# Designing a minibinder for a Sphingomonas addiction module antidote protein

Target, the addiction module antidote protein from Sphingomonas: MAIPTTPFDAAKYLTDAESQLELLNEALDTKSAPVVVHAIRTIVRARGIAEPTTKLDIDPTALSEVVAEGPDPTIAATLAVLHGLGFELQARIKSKAT

Starting binder: MTVEEIRADFKRQLDIMFELGVPIPEDIEMLRRFKRFSEEGDDDAIYQLIGAMPDDDVVDLYLYVKAMIPLQRKKQAREAQ

In silico complex, binder last:
């Protein structure tokens, strides 16, 4: 017998860049490409809800690749979308003990 | 992490979120249900509910919970200074 659940859309609640950054960082910490792509799609959706007429400075091909179902997007498309959303990636040396 | 590993970690993250007092918007029914079971001490109900969520929904909510924890910790650290 199935337990009912209610749909949840994080995009409705992630209304500023700080919350969107934390979502992205938590997704990156999973080390899972599907989870990271899912988070980026959520952030794109959140920006569309908050600013429905604002033009994002994103190559349309890159955006389409990231939001389309199917195989993982390229690194190039992912970076283009992240930069268009106003995010930059930095690398740090992995912590061993903490 | 796989979705199975996410489900296995989710109860722990919910416990952290509730202990920190992270505000829960009233229209997030799933979090209100989890909080109610947590207040009742009904861990089995929490695990059953996590298992019943569709994969995409559980990933979405898990990431939301995980993101709210550091935001709340930062807020509390500022208030303690």
């Amino acid at each position: 017998m199935a337990i009912p659940t209610t749909p949840f859309d994080a995009a409705k609640y992630l209304t500023d860049a700080e919350s969107q950054l934390e979502l992205l960082n938590e997704a990156l910490d999973t080390k899972s490409a599907p989870v990271v792509v899912h988070a980026i799609r959520t952030i794109v959706r959140a920006r569309g809800i908050a600013e429905p007429t604002t033009k994002l400075d994103i190559d349309p091909t890159a955006l389409s690749e990231v939001v389309a179902e199917g195989p993982d997007p390229t690194i190039a498309a992912t970076l283009a979308v992240l930069h268009g959303l106003g995010f930059e990636l930095q690398a740090r040396i992995k912590s061993k003990a903490t | 992490m796989t979705v199975e590993e996410i489900r296995a970690d989710f109860k722990r993250q919910l416990d952290i979120m509730f202990e920190l007092g992270v505000p829960i918007p009233e229209d997030i029914e799933m979090l209100r249900r989890f909080k109610r079971f947590s207040e009742e001490g009904d861990d089995d109900a929490i695990y059953q509910l996590i298992g019943a969520m569709p994969d995409d929904d559980v990933v979405d909510l898990y990431l939301y919970v995980k993101a709210m924890i550091p935001l709340q910790r930062k807020k509390q650290a500022r208030e303690a200074q």

All structures and binding effects here are computed, so they are plausible estimates rather than measurements.

## Mutant 1

Binder D57 grazes target T6, P7 and F8, while binder L71 rests against target E18, S19 and E22. Are D to A at position 57 and L to A at position 71 bad news for binding?

Yes, predicted binding suffers badly, so the starting design remains the baseline. Neither alanine keeps a steady contact. Losing leucine's broad surface is a likely cost, though the substitutions are not tested separately.

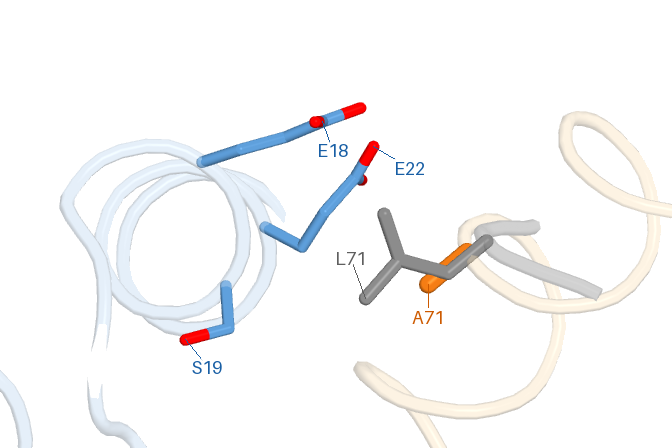
L to A at position 71 near target E18, S19 and E22, with the old side chain gray, the new one orange and target residues blue. The close-ups each come from a single predicted structure, whose polar contacts are dashed; some don't hold up in repeat predictions, and the text doesn't count them.

## Mutant 2

Binder A52 touches target I3, and binder D57 skims target T6 to F8. Do A to W at position 52 and D to V at position 57 make the binder stick better?

No, predicted binding stays roughly where it was, and the baseline stands. Neither new residue engages the target steadily, suggesting both positions are peripheral.

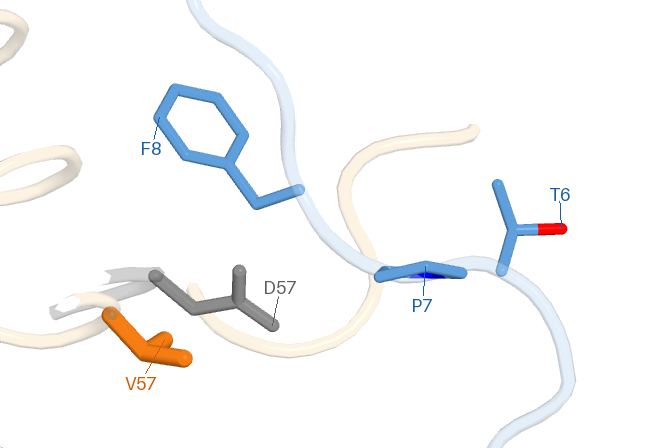
D to V at position 57, with target T6, P7 and F8.

## Mutant 3

Binder D60 meets target F8 and hydrogen-bonds to H38; binder A67 touches target E22. Do D to E at position 60 and A to R at position 67 impair binding?

Yes, severely in the prediction, and both are dropped. E60 gains a salt bridge with target R45 but approaches the like-charged D9. R67 reaches target Y13, L14 and L23, while binder Y64 loses target L14. Repulsion and crowding may outweigh the added contacts.

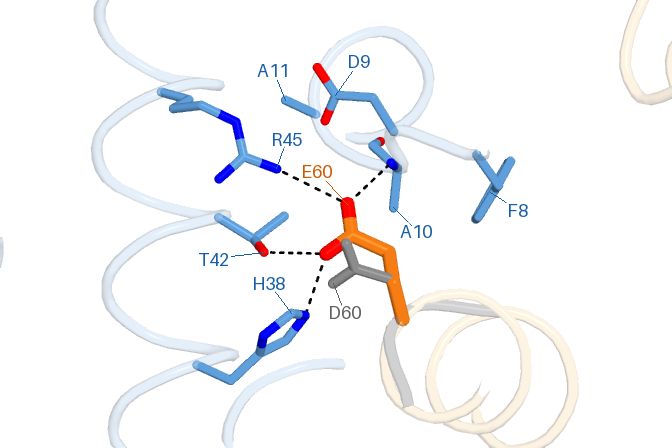
D to E at position 60, with target residues including D9, H38 and R45.

## Mutant 4

Binder D27 forms a salt bridge with target K12 and a hydrogen bond with Y13. Binder L63 nestles among target L23, E26, A27 and V35. Do D to I at position 27 and L to K at position 63 spell trouble?

Yes, predicted binding falls sharply, and the baseline stays. No reliable bound arrangement emerges. Isoleucine cannot make aspartate's polar bonds, and lysine brings charge to a largely greasy patch; either could be responsible.

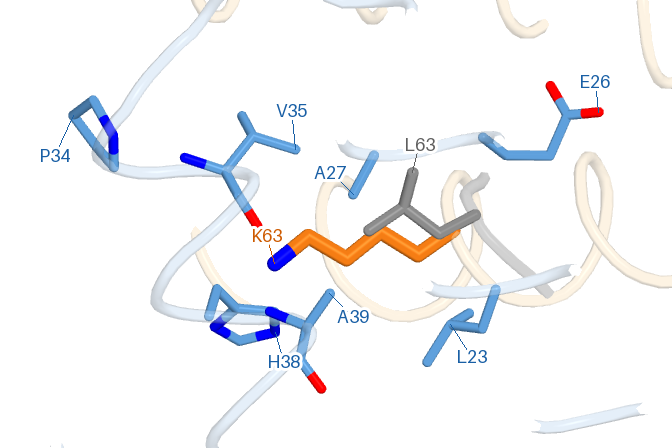
L to K at position 63, laid onto the earlier pose near target L23, E26, A27 and V35.

## Mutant 5

Binder I28 lies against target F8 and Y13, and binder L61 also touches F8. Do I to V at position 28 and L to K at position 61 tighten binding?

No, modelled binding is worse, so neither is kept. Both retain their partners, but binder E29 loses target T6. A smaller or charged side chain may cover the F8 ring less well.

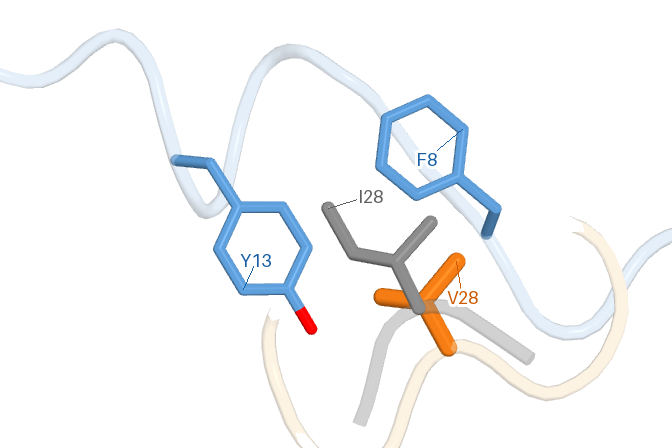
I to V at position 28, with target F8 and Y13.

## Mutant 6

Binder L63 sits among target L23, E26, A27 and V35, and binder A67 meets target E22. Do L to M at position 63 and A to L at position 67 weaken binding?

Yes, it is predicted to weaken, and the baseline holds. M63 adds target T30 and L67 adds L14 and L23, yet binder E29 loses target T6. The longer side chains may nudge the binder out of place.

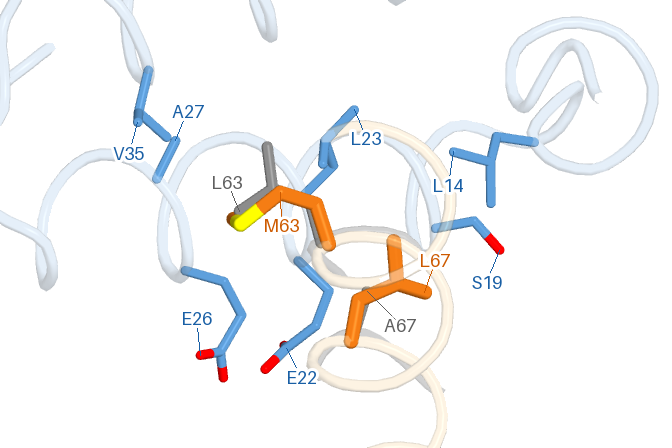
L to M at position 63 and A to L at position 67, with target residues including L14, E22, L23 and V35.

## Mutant 7

Binder D60 hydrogen-bonds to target H38 and, like binder L61, touches target F8. Are D to G at position 60 and L to H at position 61 bad news?

No, good news: predicted binding rises, and this becomes the baseline. G60 only brushes target F8 and H38, H61 keeps F8, and binder D57 settles against target P7. Removing the acidic side chain may allow a closer fit, although both substitutions arrive together.

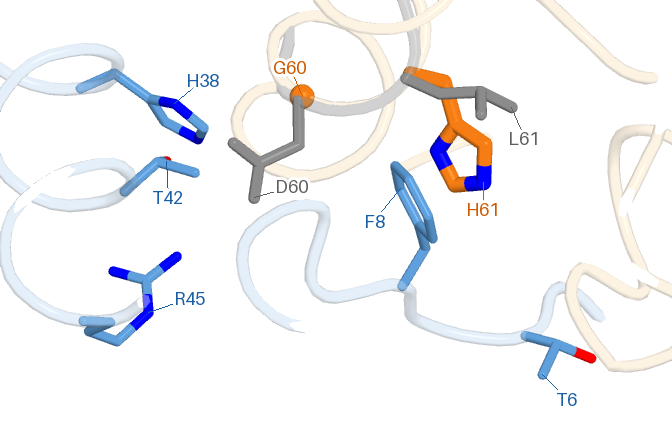
D to G at position 60 and L to H at position 61, with target residues including F8 and H38.

## Mutant 8

Binder P25 touches target Y13, and binder K66 forms a salt bridge with target E26. Do P to W at position 25 and K to H at position 66 strengthen the grip?

No, computed binding is much worse, and both are discarded. W25 still meets Y13, while H66 offers E26 a hydrogen bond in place of the salt bridge. Mostly uncharged histidine probably suits this acid less well, and losing proline may loosen the binder's loop.

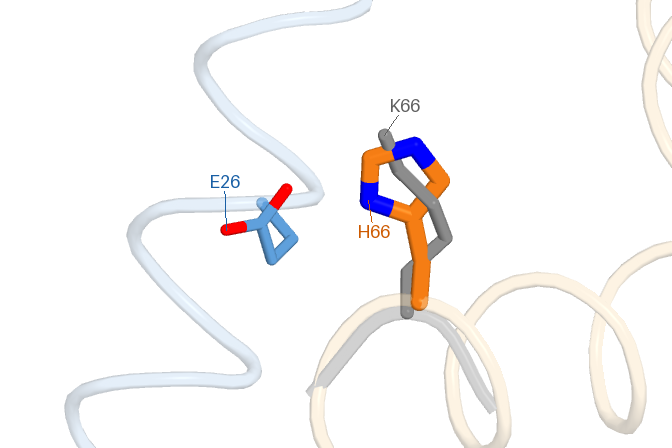
K to H at position 66, with target E26.

## Mutant 9

Binder Y62 grazes target T30, and binder A67 touches target E22 and L23. Do Y to N at position 62 and A to L at position 67 impair binding?

Yes, the predicted loss is large, and the baseline is unchanged. The complex has no dependable pose. Leucine may crowd the interface, or the tyrosine may support the binder's own fold.

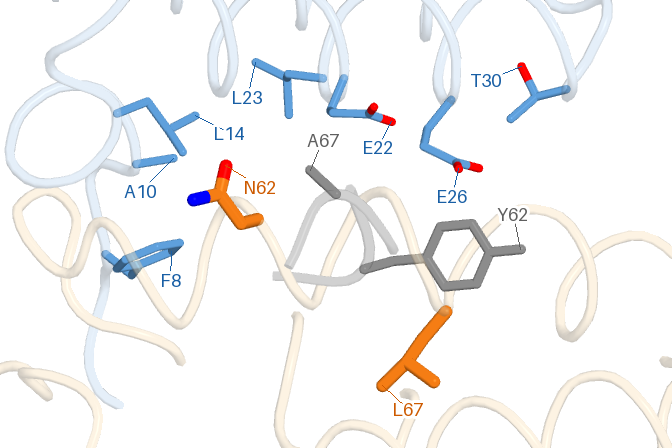
Y to N at position 62 and A to L at position 67, laid onto the earlier pose near target E22, L23 and T30.

## Mutant 10

Binder R33 hydrogen-bonds to the backbone of target P4, and binder Y64 lies among target F8, A10, Y13 and L14. Do R to T at position 33 and Y to F at position 64 hurt?

No, the prediction is neutral, and the baseline stays. T33 touches P4, and F64 keeps all the tyrosine's partners, suggesting the ring matters more than its hydroxyl.

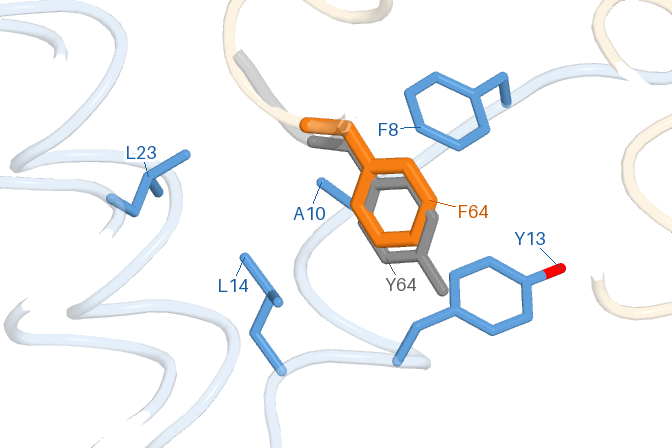
Y to F at position 64, with target F8, A10, Y13, L14 and L23.

## Mutant 11

Binder I28 contacts target F8 and Y13; binder Q48 just reaches target I3. Do I to F at position 28 and Q to V at position 48 help the binder stick?

No, predicted binding declines, and neither carries forward. V48 leans on I3, but F28 loses Y13. With valine also in a weaker mutant, isoleucine's shape may fit position 28 particularly well.

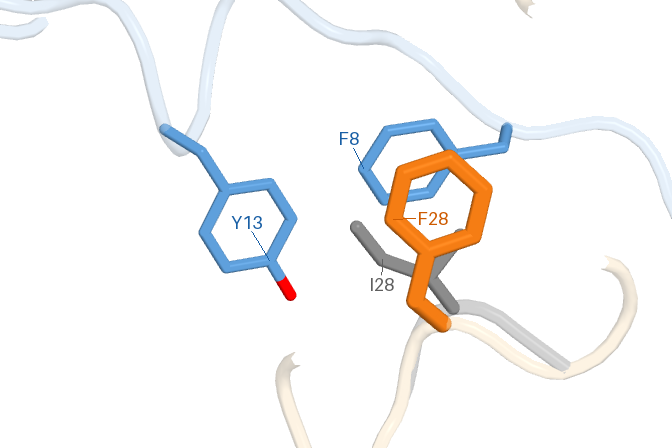
I to F at position 28, with target F8 and Y13.

## Mutant 12

Binder L49 skims target I3 to T5, and binder Y64 meets target F8, A10, Y13 and L14. Do L to R at position 49 and Y to H at position 64 harm binding?

Yes, modelled binding is impaired, and the baseline stands. R49 makes no lasting contact, and binder M30 loses target T5 and T6. H64 keeps its neighbours, but its smaller, more polar ring may suit them poorly.

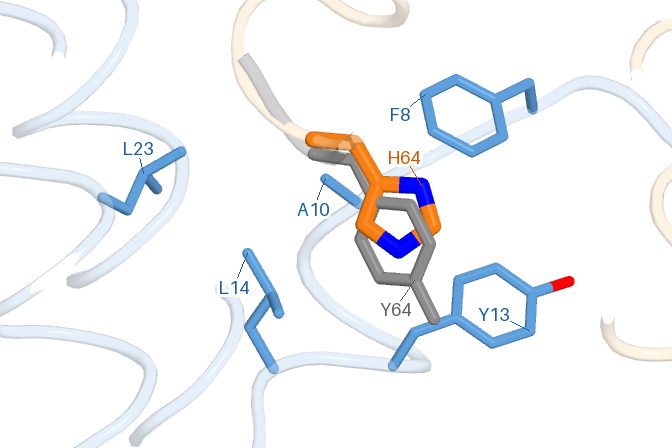
Y to H at position 64, with target F8, A10, Y13, L14 and L23.

## Mutant 13

Binder L63 touches target E26, A27 and V35, and binder A67 touches target E22 and L23. Are L to S at position 63 and A to H at position 67 bad news?

Yes, predicted binding suffers greatly, and both are dropped. No trustworthy pose is found. Serine probably leaves a hydrophobic gap, while histidine may need more room than position 67 offers.

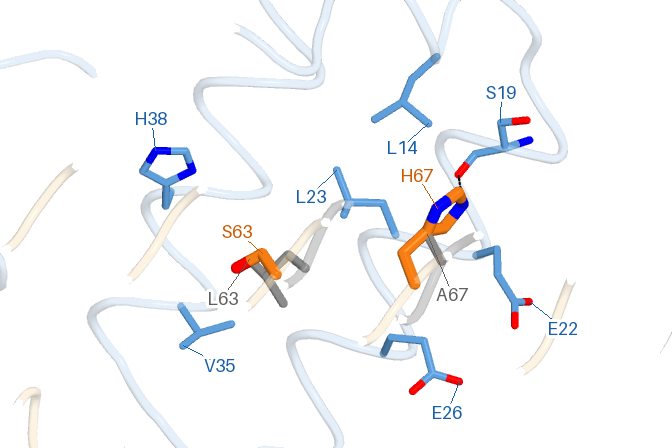
L to S at position 63 and A to H at position 67, with target residues including E22, L23, E26 and V35.

## Mutant 14

Binder E29 hydrogen-bonds to target T6, and binder P54 brushes target T5. Do E to A at position 29 and P to D at position 54 improve binding?

No, predicted binding is about the same, and the baseline remains. Neither replacement holds a steady contact, while binder D56 gains a hydrogen bond to target H38. The bond to T6 appears dispensable.

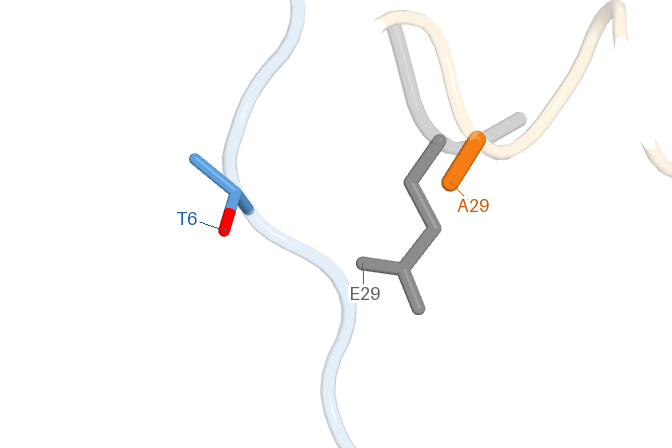
E to A at position 29, with target T6.

## Mutant 15

Binder H61 touches target F8, and binder P70 touches target E22. Do H to L at position 61 and P to V at position 70 impair binding?

No, predicted binding improves, giving a new baseline that retains G60. Both keep their partners; binder L63 regains target L23 as binder A67 loses it. Replacing proline may regularize the helix, and leucine may suit F8 better, but their shares are unresolved.

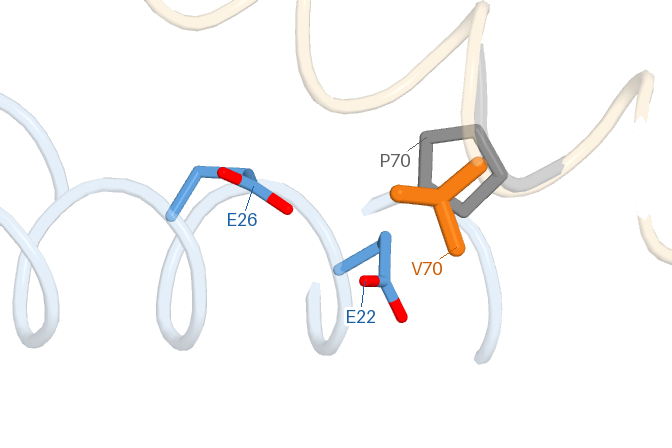
P to V at position 70, with target E22 and E26.

## Mutant 16

Binder M30 rests on target T5 and T6, and binder Y64 on target F8, A10, Y13 and L14. Do M to Y at position 30 and Y to F at position 64 cause trouble?

No, computed binding hardly changes, and neither is adopted. Y30 switches to target P4 and F8, while F64 preserves the ring's contacts. The target's N-terminal loop seems adaptable.

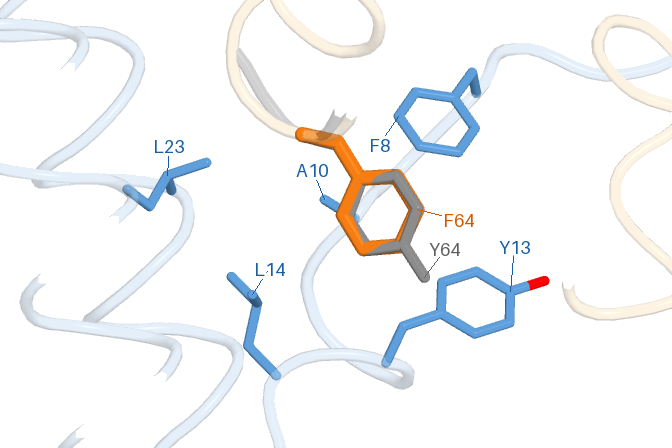
Y to F at position 64, with target F8, A10, Y13, L14 and L23.

## Mutant 17

Binder Y64 lies against target F8, A10, Y13 and L14, and binder K74 forms a salt bridge with target E22. Do Y to D at position 64 and K to Q at position 74 make binding stronger?

No, predicted binding is far worse, and the baseline stays. D64 retains only F8, and Q74 touches target S19 and merely hydrogen-bonds to E22. The pose shifts, parting binder D27 from target K12 and Y13. Trading a hydrophobic ring for a charge likely contributes.

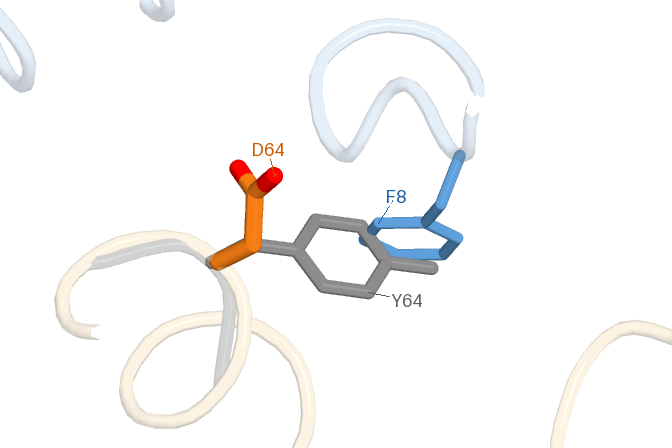
Y to D at position 64 near target F8, with the old binder laid onto the new pose.

## The final design

Mutant 15 is the best overall: MTVEEIRADFKRQLDIMFELGVPIPEDIEMLRRFKRFSEEGDDDAIYQLIGAMPDDDVVGLYLYVKAMIVLQRKKQAREAQ

Its modelled interface is confident, and its predicted binding is far better than the start's. With leucine restored at position 61, it differs only by D to G at position 60 and P to V at position 70.

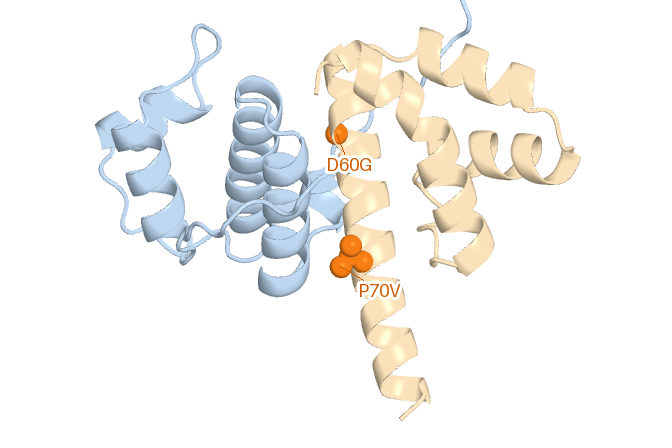
The final complex, with the target pale blue, the binder pale orange and side chains that differ from the start as orange spheres.

## What this target wants

Since substitutions come in pairs, preferences at single positions are inferences. The predictions favor a hydrophobic core: binder I28, L61 and tyrosine or phenylalanine at 64 around target F8 and its neighbours, with binder L63 against target L23, A27 and V35. They favor small residues at binder positions 60 and 67, valine at 70 and leucine at 71.

Around that core, they favor keeping binder D27 paired with target K12, binder K66 with target E26, and binder K74 with target E22. Contacts with target I3 to T6 look more negotiable.

The changes to avoid are charged or small polar residues at 63 and 64, bulk at 67, and a longer acid at 60. Extra contacts alone do not guarantee better predicted binding.